Mutations in a minibinder directed at a transglycosylase SLT domain protein

Target, a transglycosylase SLT domain-containing protein from a Gemmatimonadales bacterium: MLSIVARSITFARPAAATSVPLVMMFSFAEVKPVAPAPASGDSTAVVPAAADTVSVAVAIPTAADSLVLESRLTRAELRPALEQYFGRFNNDPALVRQVARAVLREAERQNVAPSLIAAVLVTENTTLKPAAESSVGATGLMQVMPMHAGKLGCDSADLVDVDSNICHGTKILARNLRRTKSASTALLRYNGCVRGTNTPDCHRYPGRVLARAGRLRQEILAAVEPRGVEIVAMAER

Starting binder, 77 residues: MSEKERRKRREELIRDFEEVVQETRQDFEKVFQQMLEAYEAGSLDEAKLEFLLSKLEKIPQAFLKETRKFLRAIRKL

Modelled complex:
Amino acid sequence: MLSIVARSITFARPAAATSVPLVMMFSFAEVKPVAPAPASGDSTAVVPAAADTVSVAVAIPTAADSLVLESRLTRAELRPALEQYFGRFNNDPALVRQVARAVLREAERQNVAPSLIAAVLVTENTTLKPAAESSVGATGLMQVMPMHAGKLGCDSADLVDVDSNICHGTKILARNLRRTKSASTALLRYNGCVRGTNTPDCHRYPGRVLARAGRLRQEILAAVEPRGVEIVAMAER
Amino acid sequence: MSEKERRKRREELIRDFEEVVQETRQDFEKVFQQMLEAYEAGSLDEAKLEFLLSKLEKIPQAFLKETRKFLRAIRKL
Repeated sequence: MLSIVARSITFARPAAATSVPLVMMFSFAEVKPVAPAPASGDSTAVVPAAADTVSVAVAIPTAADSLVLESRLTRAELRPALEQYFGRFNNDPALVRQVARAVLREAERQNVAPSLIAAVLVTENTTLKPAAESSVGATGLMQVMPMHAGKLGCDSADLVDVDSNICHGTKILARNLRRTKSASTALLRYNGCVRGTNTPDCHRYPGRVLARAGRLRQEILAAVEPRGVEIVAMAER
Repeated sequence: MSEKERRKRREELIRDFEEVVQETRQDFEKVFQQMLEAYEAGSLDEAKLEFLLSKLEKIPQAFLKETRKFLRAIRKL
């Protein structure tokens, strides 16, 4: 019955010939979203002390647990929460909807947590201005440098285009995550923080982004499933 | 609004809705794959089955909500 239903659901053909990539993507995700690395820097402060486990055994998912829970959410579950989140920063509903949709699309394509992409985006462009430009030429929603325009396999080279900018920014972030040992190091590369040659406090950028991502992830999980304990139990199976 | 602007907006709405269709298909596949993983792992008990079936029920509801938004918007053009 399940295989008949699955065939019926996916009967409309075409790119569906790659259903194997869907399975491979989730298996591979545990390796690539290294967002837990910042948690290991500080958030493992919730160390299991045997005497204290009675009081906390049920309640609070770890950073790693909450990342696994996020990875299992559907786009139908994620989109309203992201629209609500982005709506805090810009009151144009069409833009907010487009940004949320682009974040979800690129999260799927690059196997990066939507909460991390959204956190980078809002940190780089707090008012969600698609035409924003920094003094050094960083452009758009994710503050992509012009040298990348059209060189990452996105459909457009126009960095003020919402979809193109988020495609470029997410691909750069994903590349950095694959090429470094931690999410913090990947974020330093994204920001362009070079010791002593940028701003004095650019080393704090990863901490700001990861804290924002963690808060957003908890908000998403609370909004989507009020029974967060059930989600954690199922993810551990 | 000019006819040119109206036609451009109509094309954008259609493209956006086509993406909603693809997302809906991907959501069904995602939940079904989680069900298969739990079954093969021997961890698909009654509670987990009911939880996953509840997610499958929500996907068409979300799709219908998006369909209504699309139809209302395109009707105005």

The site is a largely helical, arginine-rich surface. From the binder's first helix, D16, E19, E23 and E37 form salt bridges among target R72, R75, R79, R101 and R105, while D27, K30 and Q34 hydrogen-bond to the target backbone between S71 and A76. From the second helix, K55 pairs with target E77, and K48 and F51 rest against the target's C-terminal tail.

All structures and binding effects described here are computed, not measured. Each step mutates the binder and is compared with the incumbent, the best design up to that point.

Step 1 combines S43K and F51Y, and the model classifies the mutant as affinity-enhancing. F51 lies against target I231 and M234, whereas Y51, with its added hydroxyl, contacts and hydrogen-bonds to target E225. In the binder's loop, K43 only grazes the target's tail, much as S43 does. The binder shifts, and its E66 gains a salt bridge to target R79. The tyrosine is the likelier contributor, though it is not tested alone. Both mutations are carried forward.

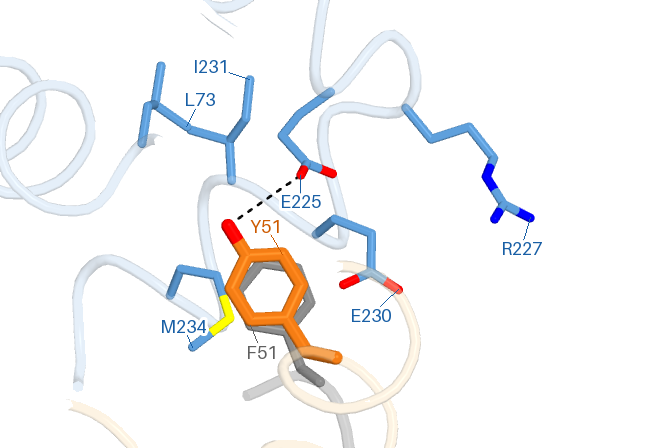
F51Y with target E225, I231 and M234; in the close-ups, the old side chain is gray, the new one orange and target residues blue. Each close-up shows one of several predicted models, with close polar atoms joined by dashes; the discussion ignores those that don't recur across predictions.

Step 2 makes K55D, and predicted affinity decreases sharply. K55 forms a salt bridge with target E77 and a hydrogen bond to the backbone of target R72; the mutant has no reliable docked structure. Aspartate probably fails on both counts, since it repels E77 and cannot donate that hydrogen bond.

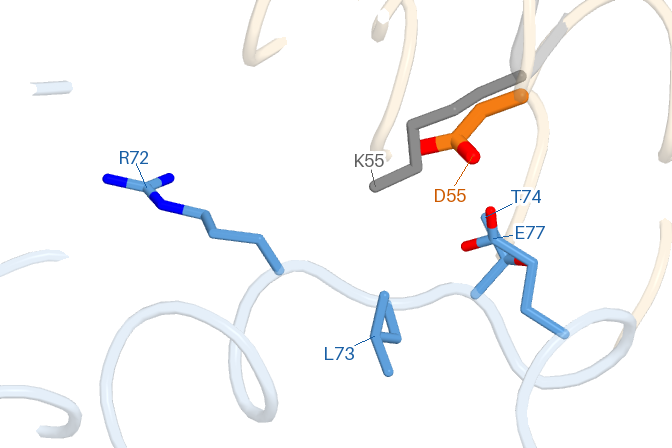
K55D, overlaid on the incumbent's pose, with target R72 and E77.

Step 3 pairs K30H with K55E, which is predicted to be very harmful to binding. In the incumbent, K30 hydrogen-bonds to the backbone of target S71 and L73 and pairs with target E108. Histidine is shorter and mostly uncharged, and E55 again puts an acid at the position facing target E77. The model cannot place the mutant with confidence, and either change could be responsible.

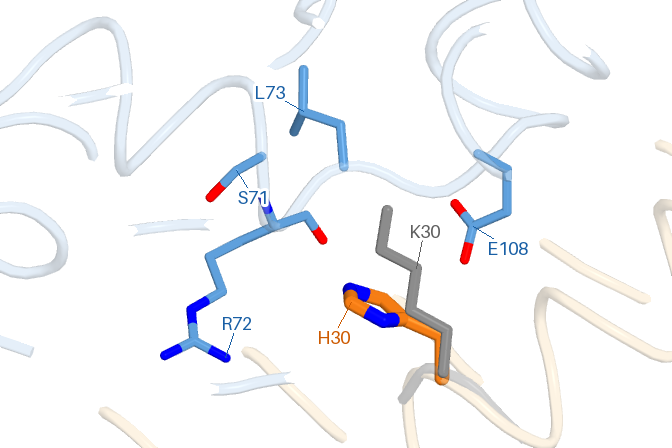
K30H, overlaid on the incumbent's pose, with target S71, L73 and E108.

Step 4 introduces E37A and Y51Q, and the variant's predicted affinity probably sinks far below the incumbent's. Alanine cannot keep the salt bridge from E37 to target R72, and glutamine lacks the ring that Y51 sets against target E225. No dependable complex emerges, and the two losses cannot be separated.

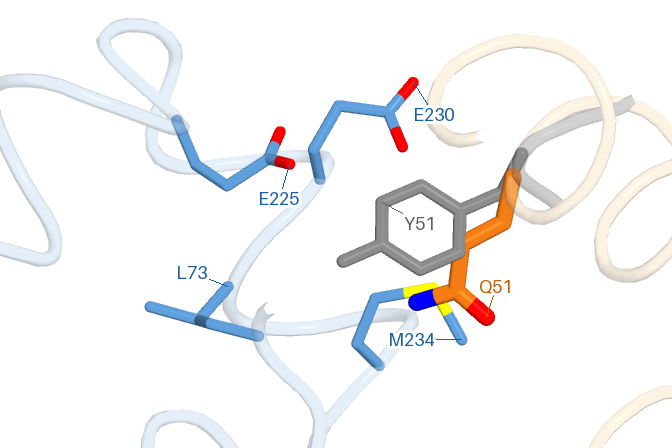
Y51Q, overlaid on the incumbent's pose, with target E225, E230 and M234.

Step 5 makes A47K, which, per the model, probably impairs recognition of the target severely. The binder docks differently, yet neither residue at this second-helix position makes a lasting contact with the target. The contacts do not explain the result.

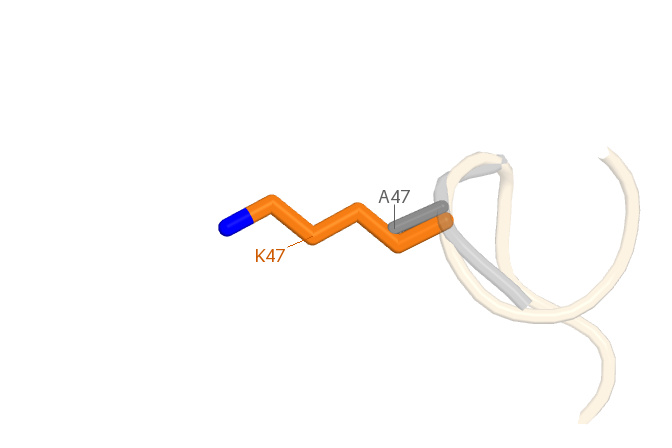
A47K, with the earlier binder overlaid on the new pose and no target residue near enough to draw.

Step 6 combines R25K, K48N, K55R and E66D, and the computed classification is affinity-enhancing. R55 keeps the lysine's bonds to target R72 and E77 and adds a salt bridge to target E230, plausibly because its guanidinium group can serve several partners. Position 48 leaves target R237, with N48 hydrogen-bonding to target R227 and touching V229. D66 preserves the pairing with target R79, and position 25 stays off the interface. As the binder shifts, Y51 trades its hydrogen bond to target E225 for one to the R227 backbone and settles against P226 and R227. No single mutation can be credited, and all four are retained.

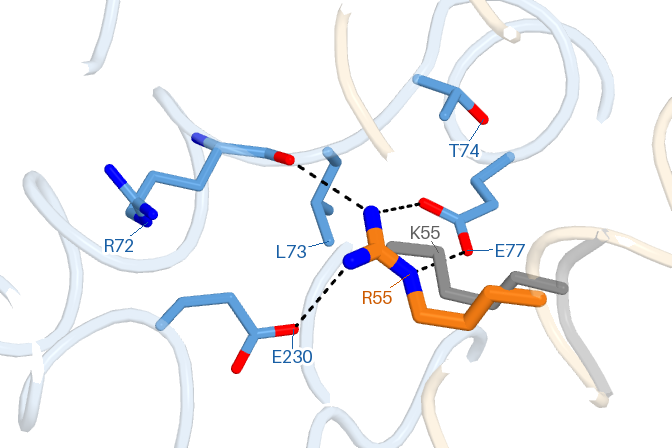
K55R with target R72, E77 and E230, the earlier binder overlaid on the new pose.

Step 7 introduces V31D and E40V in the first helix, and modelled affinity falls steeply, leaving no trustworthy binding geometry. V31 only brushes target T74, and E40 has no persistent partner, so lost contacts explain little. Aspartate and valine both form helices less readily than glutamate, and a charge at position 31 may disturb the binder's own packing.

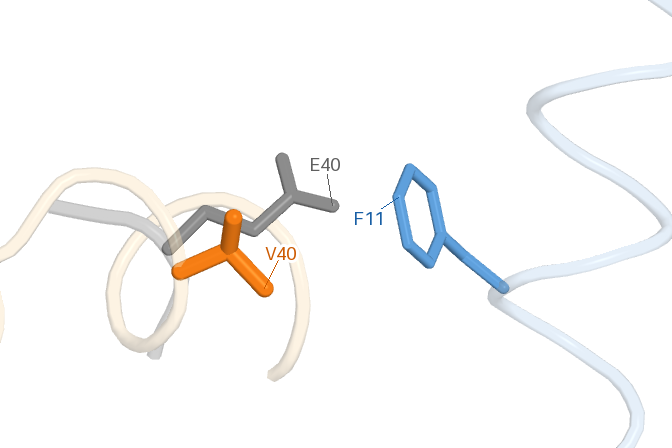
E40V, overlaid on the incumbent's pose, with target F11.

Step 8 combines F28K, K30D, E37D and D66Y, a set predicted to damage binding heavily. It reverses the charge that pairs binder position 30 with target E108, shortens the acid reaching target R72 and removes the acid paired with target R79. F28 makes no regular target contact and may instead support the binder's fold. The mutant yields no credible complex, and there are several possible causes.

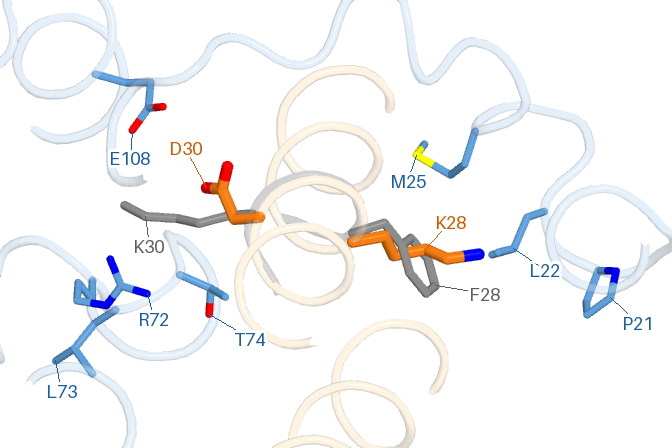
K30D and F28K, overlaid on the incumbent's pose, with target residues including L22, M25, R72 and E108.

Step 9 makes N48A, and the variant's computed affinity probably drops below the incumbent's. N48 hydrogen-bonds to target R227 and lies against V229, whereas alanine just reaches target I231. Binder Y51 also slips toward target E225, losing P226 and the R227 backbone bond. This single mutation suggests that the asparagine's amide helps hold the second helix on this loop.

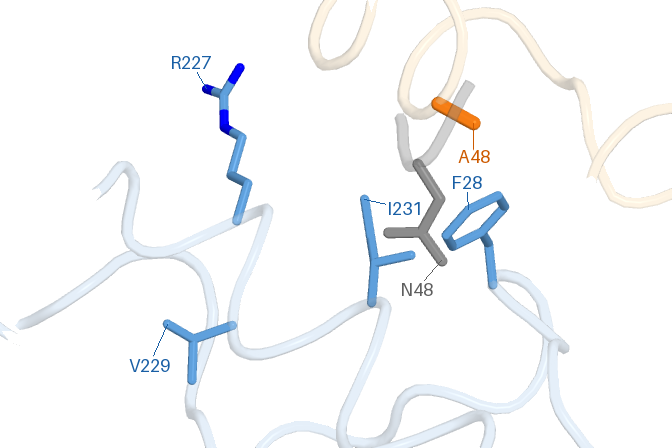
N48A with target R227, V229 and I231.

Step 10 pairs E37R with L52H, which in the model probably weakens recognition of the target. R37 puts a positive charge beside target R72, the former salt-bridge partner, although it finds target E236. H52 makes a marginal contact with target V232, where L52 has none. The binder shifts, gaining contacts with the tail while its N48 and Y51 lose their hydrogen bonds to target R227. Repulsion is a plausible cause, but is not isolated.

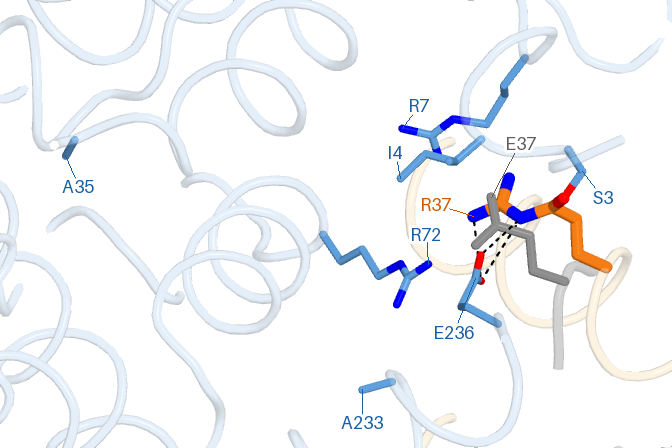
E37R with target residues including R72 and E236.

Step 11 introduces D27A and Y51Q, and the mutant is classed as affinity-reducing in the prediction. D27 hydrogen-bonds to the backbone of target R75 and A76, at the start of a helix, where free amide groups suit a carboxylate. A27 merely touches target T74. Q51 gives up the tyrosine's contacts with target P226, R227, V229 and E230 and only skims E225. Both losses probably matter, though their shares are unknown.

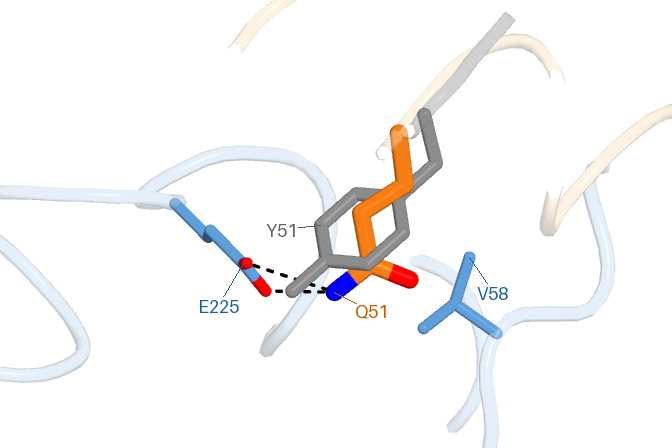
Y51Q with target V58 and E225, the earlier binder overlaid on the new pose.

Step 12 combines E19N, D27E, Q34N and L36N, and expected affinity decreases greatly, with no reliable placement on the target. N19 lacks the charge that pairs with target R105. The changes at 27 and 34 keep the chemistry but alter the reach, which may break the hydrogen bonds to the backbone of target R75, A76 and R72. L36 has only a faint contact with target F11 to lose. The individual effects are unresolved.

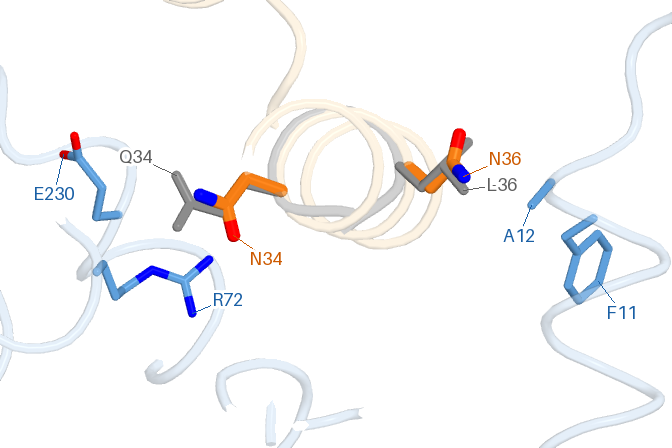
Q34N and L36N, overlaid on the incumbent's pose, with target F11, A12, R72 and E230.

Step 13 combines F28Y, K30L, L36E and K43R, which is computed to be detrimental to binding. L30 rests on target T74 but cannot reproduce the lysine's bonds to target S71, L73 and E108. R43 touches target M234 and comes close to the like-charged R237, while Y28 and E36 have no steady partners. Binder Y51 also loses its bond to the target R227 backbone. Removing the amine at position 30 is a reasonable, unproven explanation.

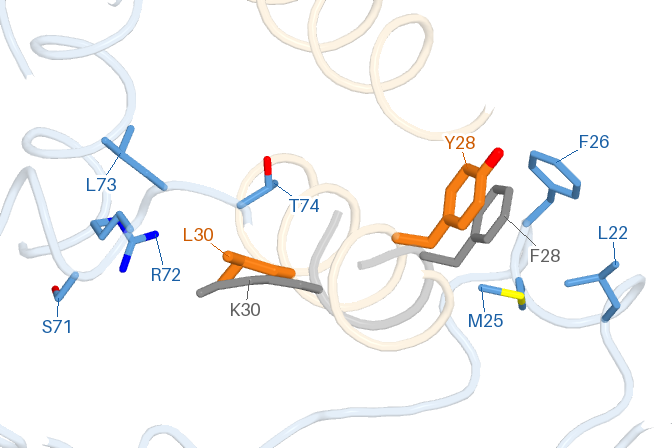
K30L and F28Y with target residues including L22, M25, S71, L73 and T74.

Step 14 makes A41G, and the variant's predicted affinity probably stays level with the incumbent's. Glycine gives up the alanine's contact with target E236, which therefore seems to contribute little. The mutation is not retained.

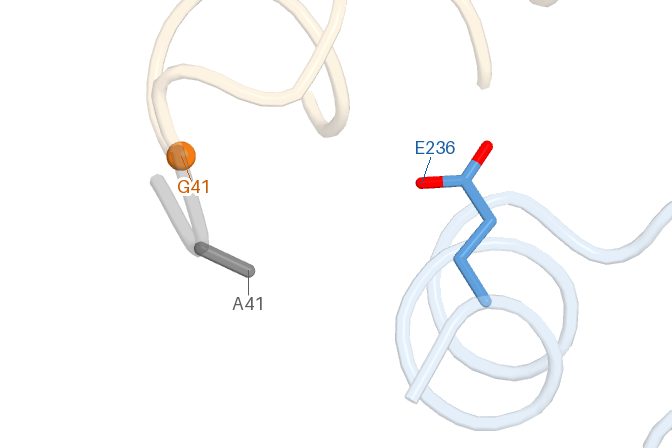
A41G with target E236.

Step 15 makes A38V, which, per the model, probably impairs recognition of the target. A38 lightly touches target V229, and V38 has no lasting contact. The binder shifts, and its Y51 loses target P226 and the R227 backbone bond, so the branched side chain may act indirectly, by changing how the helices sit.

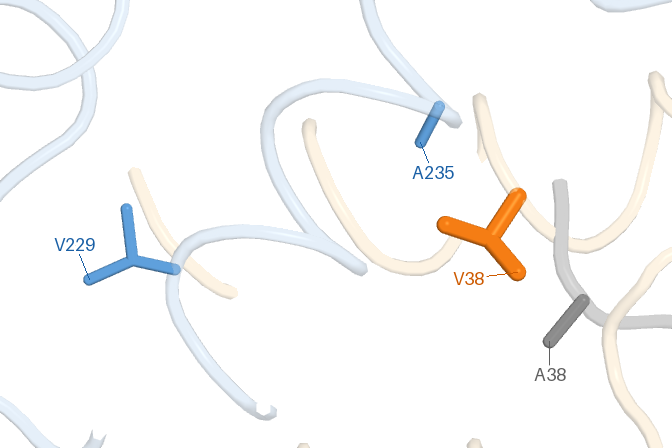
A38V with target V229 and A235.

Step 16 makes A62V, and the modelled classification is affinity-enhancing. A62, in the second helix, hardly reaches target A76, whereas valine sits against it, probably filling a small nonpolar gap. In the adjusted pose, binder D66 gains a salt bridge to target R97 and binder K69 contacts the same arginine, while binder E23 loses target R79. The mutation is carried forward.

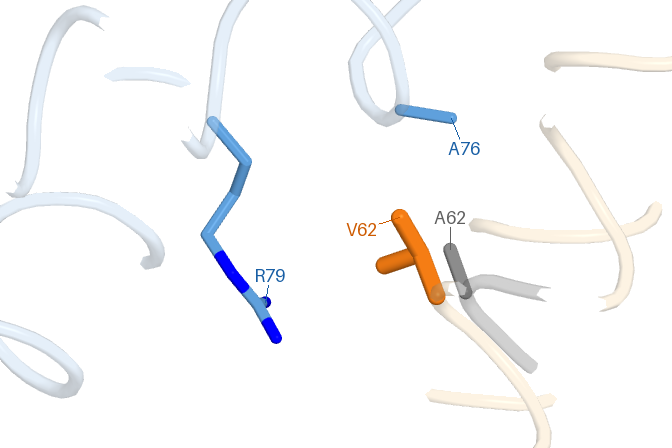
A62V with target A76 and R79, the earlier binder overlaid on the new pose.

Step 17 pairs P60A with V62M, and predicted affinity is roughly maintained. M62 keeps target A76 and extends to R79 and P80, while position 60 remains off the interface. Binder Y51 loses target P226 and the R227 backbone bond, which may offset the added packing; that loss evidently does not always lower the outcome. The incumbent stands.

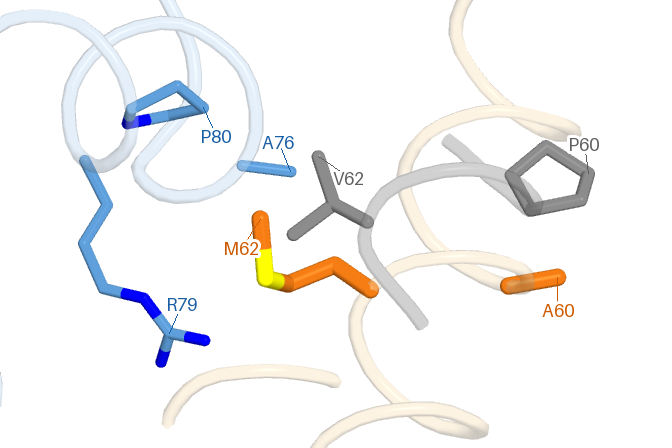
V62M and P60A with target A76, R79 and P80.

Step 18 makes N48A, now in the V62 background, and the change is predicted to harm binding. The hydrogen bond to target R227 disappears, and alanine finds no stable partner. Agreement with step 9 strengthens the inference that this bond is useful.

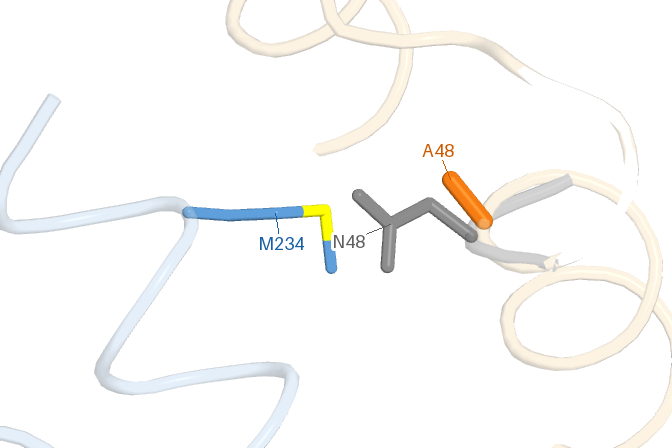
N48A with target M234, the earlier binder overlaid on the new pose.

The best design is that of step 16, carrying R25K, S43K, K48N, F51Y, K55R, A62V and E66D. Its interface is modelled with confidence, and it is predicted to bind far better than the starting binder.

Final binder: MSEKERRKRREELIRDFEEVVQETKQDFEKVFQQMLEAYEAGKLDEANLEYLLSRLEKIPQVFLKDTRKFLRAIRKL

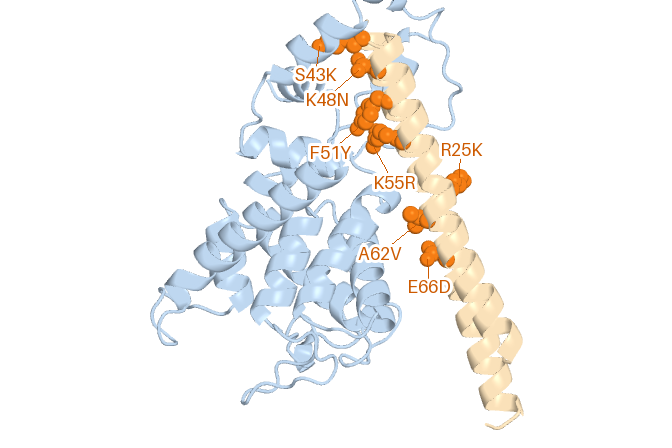
The final complex, with the target pale blue, the binder pale orange and side chains that differ from the start as orange spheres.

The predictions favor a binder that meets this target's arginines with acids: D16 and E23 for target R101, E19 for target R105 and R109, E37 for target R72, and D66 for target R79 and R97. They also favor side chains that hydrogen-bond to the target backbone from S71 to A76, namely D27, K30, Q34 and R55. Most of these positions are changed only in combination or not at all, so their individual weights are uncertain.

Single mutations give firmer guidance. Binder position 55 needs a long, positive side chain facing target E77, position 48 does better with asparagine than alanine beside target R227, and position 62 prefers a nonpolar residue larger than alanine against target A76. Tyrosine at 51, lying along target P226 and R227, is also favored, on less direct evidence. The predictions argue against an acid at 55, replacing the lysine at 30, a positive charge at 37, and enlarging A38 to valine or A47 to lysine, even though those two alanines make little or no contact with the target.